Nanobody mutations against a PqqD family protein

An arginine stands out on one face of a PqqD family protein from a Betaproteobacteria bacterium: a long, positively charged side chain among strands rich in leucine and isoleucine. That face is the target for a nanobody of 116 residues. All structures and outcomes here are computed rather than measured, so any effect on binding may be mistaken.

Target sequence: MENEVARGFPEFHTAGFGGPVTIPVKRLDGLILRKVQQDLLLLDTESHQIHQLNETASFIWDNWEQVPDPVEIARLLAQKFDVEEQVVLNDVSAMVGRLRELKLLVV

Starting nanobody: QVQLVESGGGLVQPGGRLRLSCAASGFTSTPEFTQWYRQSPGTERELVAAITDDGSQTDYGDSVKGRFTISRDNAKTTVYLEMNSLKPEDTATYYCSAYSQGRSYWGRGTQVTVSS

This is the structural model for those sequences.
Amino acid sequence: MENEVARGFPEFHTAGFGGPVTIPVKRLDGLILRKVQQDLLLLDTESHQIHQLNETASFIWDNWEQVPDPVEIARLLAQKFDVEEQVVLNDVSAMVGRLRELKLLVV
Amino acid sequence: QVQLVESGGGLVQPGGRLRLSCAASGFTSTPEFTQWYRQSPGTERELVAAITDDGSQTDYGDSVKGRFTISRDNAKTTVYLEMNSLKPEDTATYYCSAYSQGRSYWGRGTQVTVSS
Repeated sequence: MENEVARGFPEFHTAGFGGPVTIPVKRLDGLILRKVQQDLLLLDTESHQIHQLNETASFIWDNWEQVPDPVEIARLLAQKFDVEEQVVLNDVSAMVGRLRELKLLVV
Repeated sequence: QVQLVESGGGLVQPGGRLRLSCAASGFTSTPEFTQWYRQSPGTERELVAAITDDGSQTDYGDSVKGRFTISRDNAKTTVYLEMNSLKPEDTATYYCSAYSQGRSYWGRGTQVTVSS
């Protein structure tokens, strides 16, 4: 079929930034999830660790399948909490990095 | 006082069956996770099975998938581990653990020995 990302010249358009860099995805195996109030609890059955994700991290996790983009997640969070978008983006970026370190988002 | 009490361990022949029970008392609410772990002498403790408070999600260690089943009773005070097709490699002390309100709790363990 077609490659939609490869089209759109003559001007440089942002869709071309998506080269071979892999976007991390939610790990599906070896996790048991339980929502408690605003937090998400994850039991990692492979590492035997239990993680408690605060409201921000839970929002990232809940929305990552549909919106695997820290910038857009930050916009959504900034609207939700009526907070400066750049501050939220810094926090989201750090949380995404942390989720990767914990192997909850994987490449 | 929070307590987890395991029972149902014993000596069984290869290919046999056992049902372990973990009775929980003293919790203010059903623990968010309850797990079975096991440990043989000279090895690290390994996760055997885990279940959520509402029973909606379960998971198993690779070495027991398809042979063991974790479940909980309707009153949510007891978690079970049905062990089928037991092998000598399943010989271990089995521990119940529960995670509730930010803390992990452990039982004292029950011995399972699979031997001719």

Residues are numbered sequentially along each chain, not by an antibody scheme. The arginine is target R34. At the start, the nanobody's CDR1 loop lies over it and the nearby leucines, CDR2 reaches from it to target T45, CDR3 meets target L41 and I50, and the framework rests against target H48. Every mutation is in the nanobody, and each step is compared with the baseline, the best design so far.

Step 1. Q35N shortens a CDR1 glutamine that only grazes target L43 and I50. The mutation is predicted to be deleterious, and the variant has no reliable binding position. Such light contacts do little to explain the result.

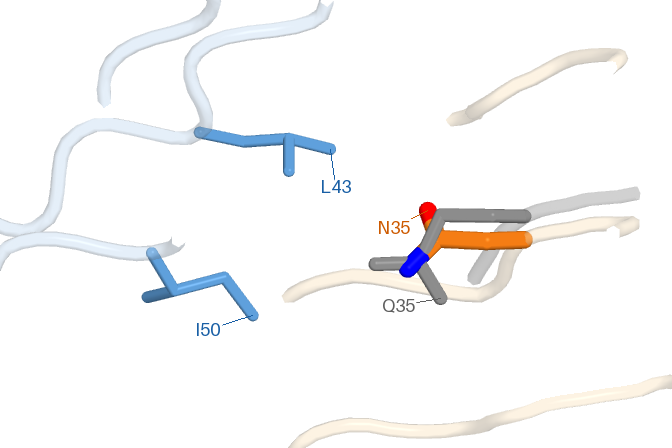
Q35N near target L43 and I50, with the old side chain in gray, the new one in orange and target residues in blue. Here and below, any dashes link polar atoms that lie close in one sampled model; only those that persist from model to model count as bonds in the text.

Step 2. F33H+A50S+D59Y+Y99F spans all three CDRs. F33 lies against target I32, R34, L41, L42, L43 and I50, while A50 brushes target I32 and L43. D59 contacts target I32 and hydrogen-bonds to T45, and Y99 rests on target L41 and I50. The result is a large predicted loss, with no dependable placement. A polar histidine may suit the hydrophobic patch poorly, but any of the four could be responsible.

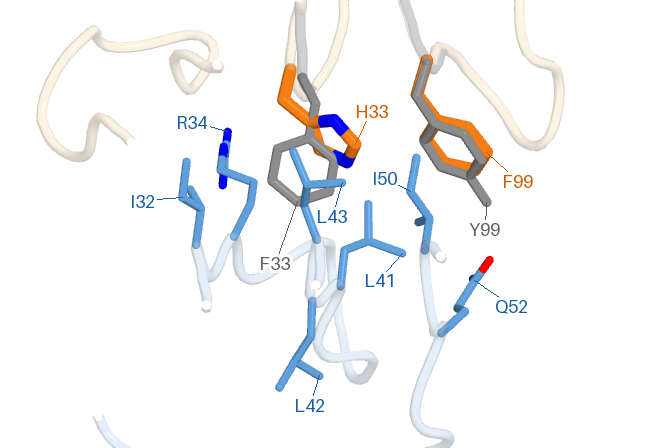
F33H and Y99F, overlaid on the earlier design's pose, by target I32, R34, L41, L43 and I50.

Step 3. F33I+Q35N+T52A+Y99H replaces the same two aromatics, repeats the glutamine mutation and trims T52 in CDR2, which skims target I32 and L33. The set is predicted to be beneficial and becomes the baseline.

The nanobody shifts. Its I33 covers just target L41 and L43, H99 keeps target L41 and I50, and N35 and A52 make only glancing contact. D54 gains a salt bridge to target R34, Q57 a hydrogen bond to the same arginine, and D59 one to target H48. Meanwhile E32 leaves target L41, Y37 leaves target H48, and L47 leaves target T45. The new polar bonds may outweigh the lost packing, though no single mutation can take the credit. Q35N, unfavorable alone, is carried along.

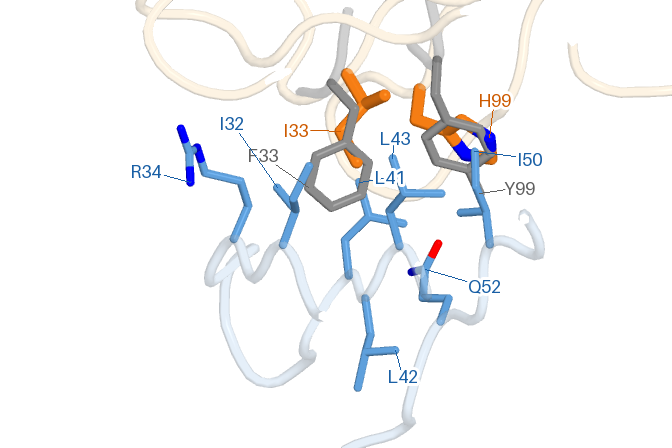
F33I and Y99H by target I32, R34, L41, L43 and I50.

Step 4. D59T alters the CDR2 aspartate that now sits against target T45 and hydrogen-bonds to H48. It is predicted to be strongly deleterious, leaving the nanobody without a settled position. Threonine is neutral and branches close to the backbone, so it probably cannot reproduce the carboxylate's bond to the histidine.

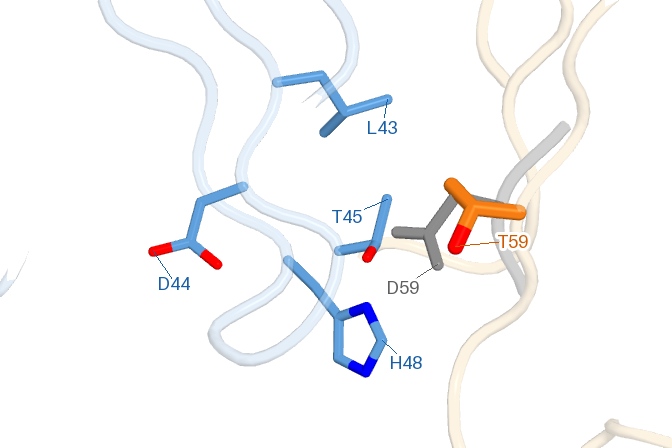
D59T, overlaid on the earlier design's pose, near target L43, D44, T45 and H48.

Step 5. D54K reverses the charge of a CDR2 residue salt-bridged to target R34. A large predicted loss follows, and no convincing complex emerges. Lysine likely replaces attraction to the arginine with repulsion.

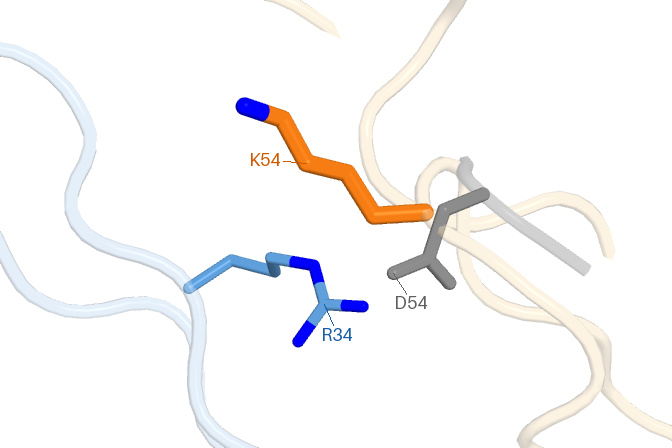
D54K, overlaid on the earlier design's pose, beside target R34.

Step 6. S56Y puts a large aromatic in place of a CDR2 serine at the fringe of target R34. This is a predicted gain, and Y56 joins the baseline. The tyrosine itself makes no lasting contact with the target. Instead, D59 now packs against target H48, and the backbone of framework Y60 hydrogen-bonds to that histidine. The benefit looks indirect, perhaps through how CDR2 sits.

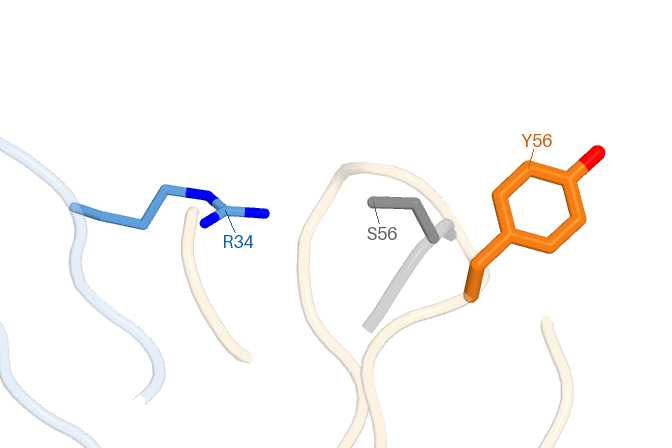
S56Y shown with target R34.

Step 7. E32I+I33L+N35D+A52V falls mostly in CDR1. E32 lies along target R34 and V36, and I33 on target L41 and L43. N35 just reaches target I50, and A52 grazes target I32 and R34. The combination is predicted to be highly deleterious, and its placement is uncertain. Removing an acid beside the arginine and adding one near a hydrophobic residue could both hurt, but neither is tested separately.

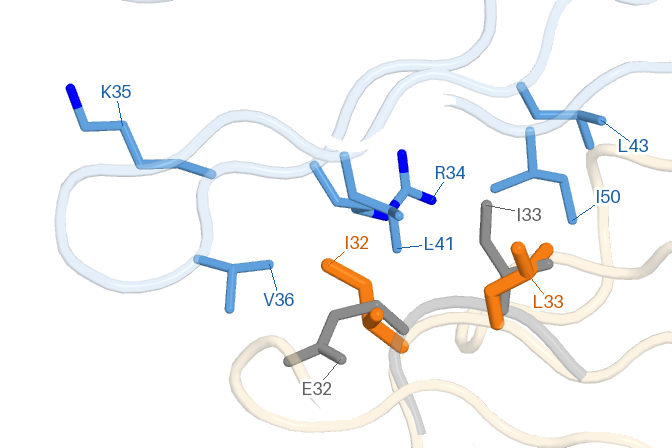
I33L and E32I, overlaid on the earlier design's pose, by target R34, V36, L41 and L43.

Step 8. N35T+D54P+D59A+G102N changes two lightly engaged residues: N35, near target I50, and G102 of CDR3, near target V36 and Q52. It also replaces D54, paired with target R34, and D59, which contacts target L43, T45 and H48. The predicted loss is large, with no trustworthy binding geometry. Neither proline nor alanine can supply an aspartate's side-chain bonds, a plausible cause given steps 4 and 5.

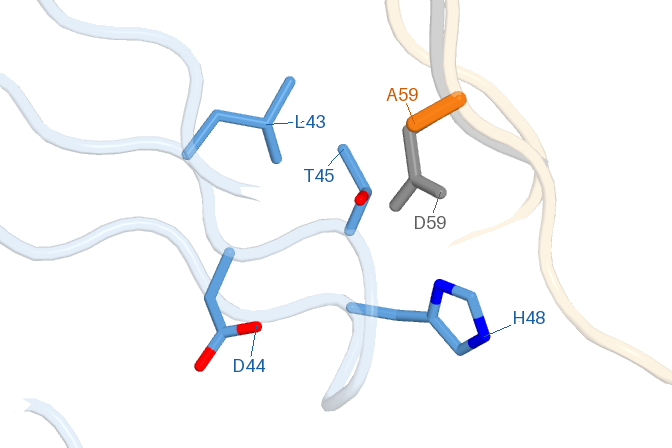
D59A, overlaid on the earlier design's pose, near target L43, D44, T45 and H48.

Step 9. E32T+N35I+D54T+D59N swaps three acids for neutral polar residues: E32 and D54 at target R34, and D59 at target H48. It also makes N35, beside target I50, hydrophobic. Together these are predicted to be severely deleterious, and the nanobody finds no clear resting place. Polarity may be a poor substitute for charge, although the four effects cannot be separated.

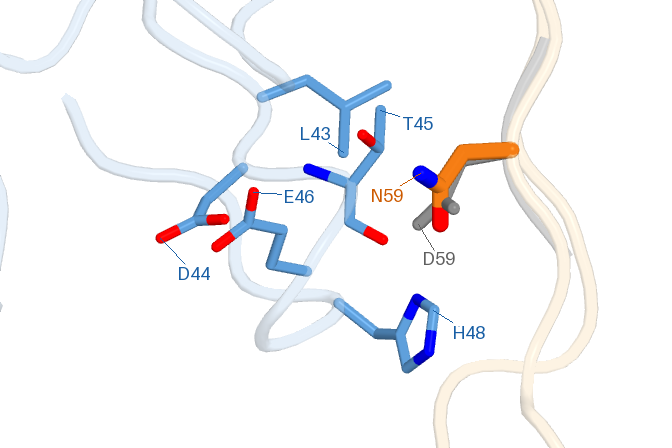
D59N, overlaid on the earlier design's pose, near target L43, T45, E46 and H48.

Step 10. E32D+D59L shortens the glutamate lying on target R34 and V36 and puts leucine where the aspartate bonds to target H48. The pair brings a large predicted loss and an unresolved binding position. Position 32 keeps its charge, whereas leucine cannot make the hydrogen bond, so D59L is the likelier culprit.

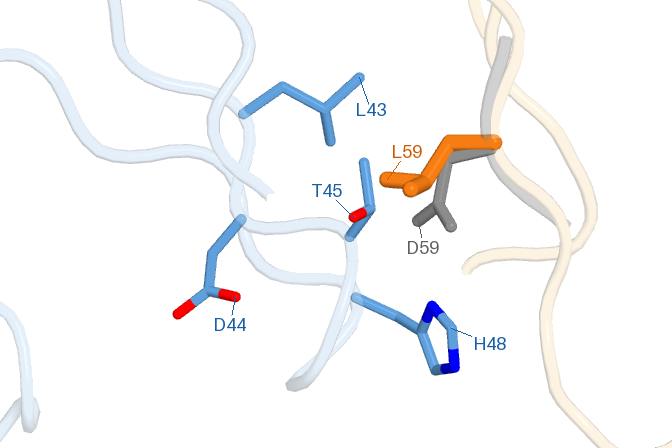
D59L, overlaid on the earlier design's pose, near target L43, D44, T45 and H48.

Step 11. E32V+Q57Y replaces that same glutamate and a CDR2 glutamine that leans on target I32 and hydrogen-bonds to R34. This is predicted to be strongly deleterious, with no reliable docking. Both mutations remove a partner of the arginine, and either may account for the result.

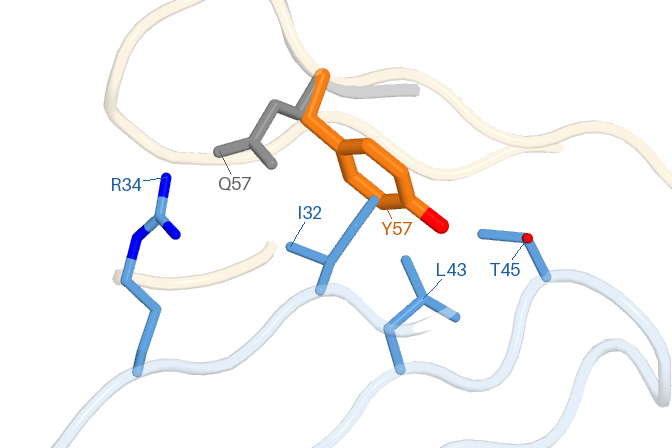
Q57Y, overlaid on the earlier design's pose, by target I32, R34, L43 and T45.

Step 12. I33F+H99E restores the original phenylalanine where isoleucine covers target L41 and L43, and places an acid where histidine meets target L41 and I50. The pair is predicted to be beneficial and enters the baseline. F33 extends across target I32, R34, L41, L43 and I50, E99 retains the histidine's contacts, and E32 regains target L41. The broad ring filling the hydrophobic patch is an appealing explanation, but E99 may contribute too.

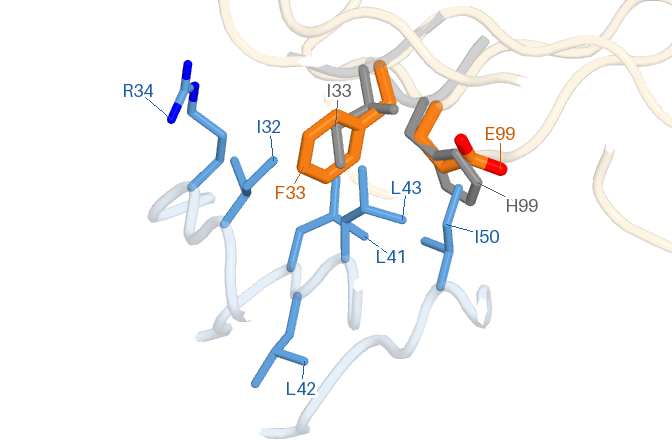
I33F and H99E by target I32, R34, L41, L43 and I50.

Step 13. F33L+N35L+D53L+D54L puts leucine in place of that ring, the asparagine near target I50, and both CDR2 aspartates salt-bridged to target R34. The outcome is a large predicted loss, without a credible arrangement of the two proteins. Extra hydrophobicity probably cannot repay the loss of both bridges and the ring.

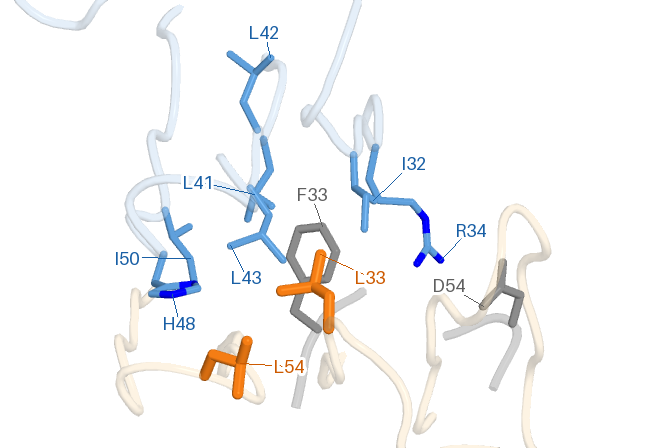
F33L and D54L shown with target I32, R34, L41, L43 and I50.

Step 14. E32Y+F33Y+D54G+G102D changes E32, on target R34, V36 and L41, and F33, on the hydrophobic patch. It also replaces D54, bridged to target R34, and G102, at the edge of target V36 and Q52. The set is predicted to be very deleterious, and no position is well supported. The arginine loses two neighboring acids and the patch may resist a hydroxyl, but the blame cannot be assigned.

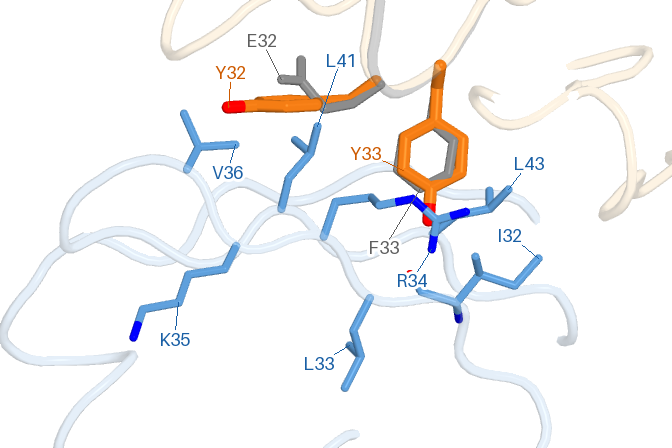
F33Y and E32Y, overlaid on the earlier design's pose, by target I32, R34, V36, L41 and L43.

Step 15. F33M exchanges the ring spanning target I32, R34, L41, L43 and I50 for a flexible hydrophobic chain. On its own, it gives a large predicted loss. M33 holds target I32, L41 and L43 but misses R34 and I50. In addition, E32 slips off target L41, and D59 stops packing against target H48. In this baseline, the ring's breadth seems to matter beyond simple hydrophobicity.

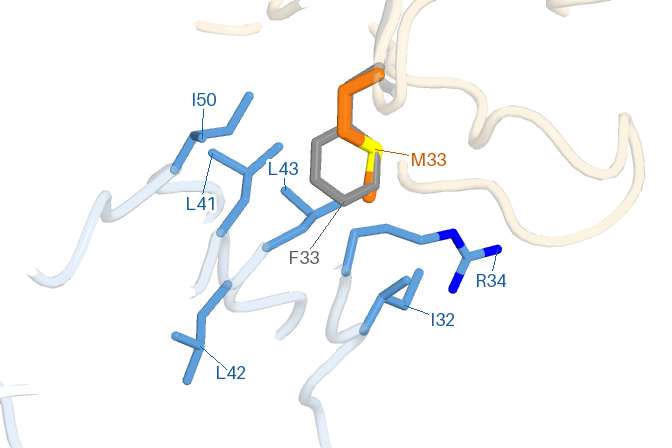
F33M by target I32, R34, L41, L43 and I50.

Step 16. F33L+D54E shrinks the same ring to leucine and lengthens an aspartate paired with target R34. The two are predicted to be strongly deleterious, leaving the binding position in doubt. Step 15 makes the missing ring a suspect, though glutamate could also misplace the charge.

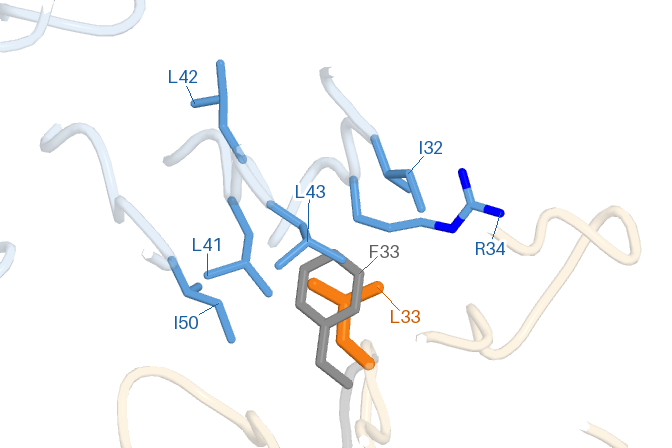
F33L by target I32, R34, L41, L43 and I50.

Step 17. D53S replaces a CDR2 aspartate that both packs against target R34 and forms a salt bridge with it. The predicted loss is large. S53 still hydrogen-bonds to the arginine, which suggests that a neutral bond cannot stand in for the charge pair and its packing.

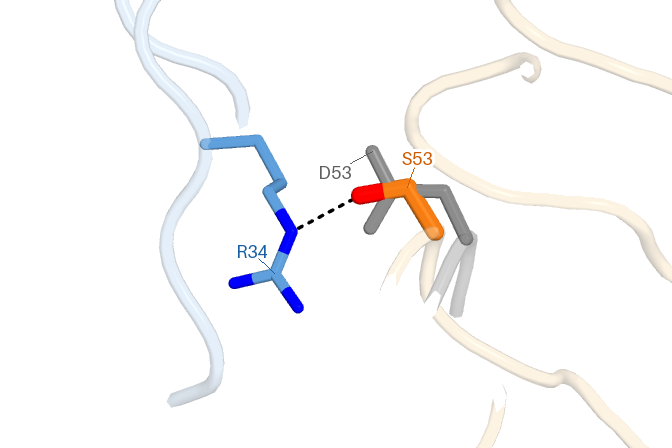
D53S beside target R34.

The best design is the baseline from step 12, which carries Q35N+T52A+S56Y+Y99E, with F33 back as it began. It is predicted to bind far better than the starting nanobody, and its modelled interface is a confident one.

Final nanobody: QVQLVESGGGLVQPGGRLRLSCAASGFTSTPEFTNWYRQSPGTERELVAAIADDGYQTDYGDSVKGRFTISRDNAKTTVYLEMNSLKPEDTATYYCSAESQGRSYWGRGTQVTVSS

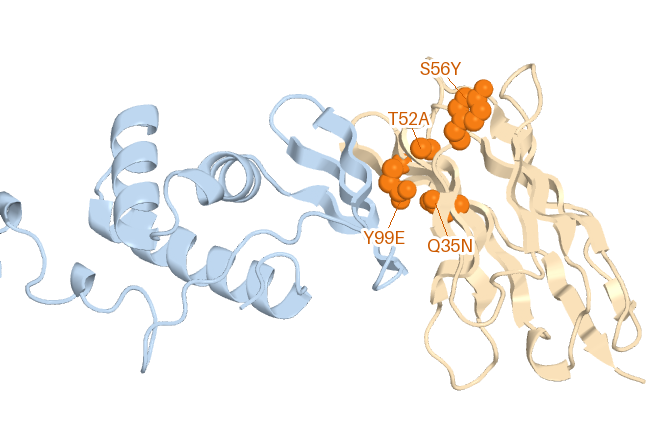
The final complex, with the target in pale blue, the nanobody in pale orange and side chains that differ from the start as orange spheres.

Against this target, the predictions favor a hydrophobic center flanked by polar anchors. Target R34 wants acids: nanobody D53 and D54 form salt bridges with it, while E32 lies alongside and Q57 adds a hydrogen bond. The evidence is clearest for the aspartates, since E32 and Q57 change only in combinations.

The patch formed by target I32, L41, L43 and I50 favors phenylalanine at nanobody position 33. Isoleucine serves in an intermediate design but covers less. Nanobody A50 and E99 line the patch, and position 99 keeps its contacts as tyrosine, histidine or glutamate.

Target H48 favors aspartate at nanobody position 59, supported by framework L47 and by hydrogen bonds from the Y60 backbone and D62. Tyrosine at position 56 is also favored, despite having no steady contact of its own.

The predictions argue against neutralizing or reversing the charges around target R34, replacing nanobody D59, or trading F33 for a slimmer hydrophobic side chain in the final design.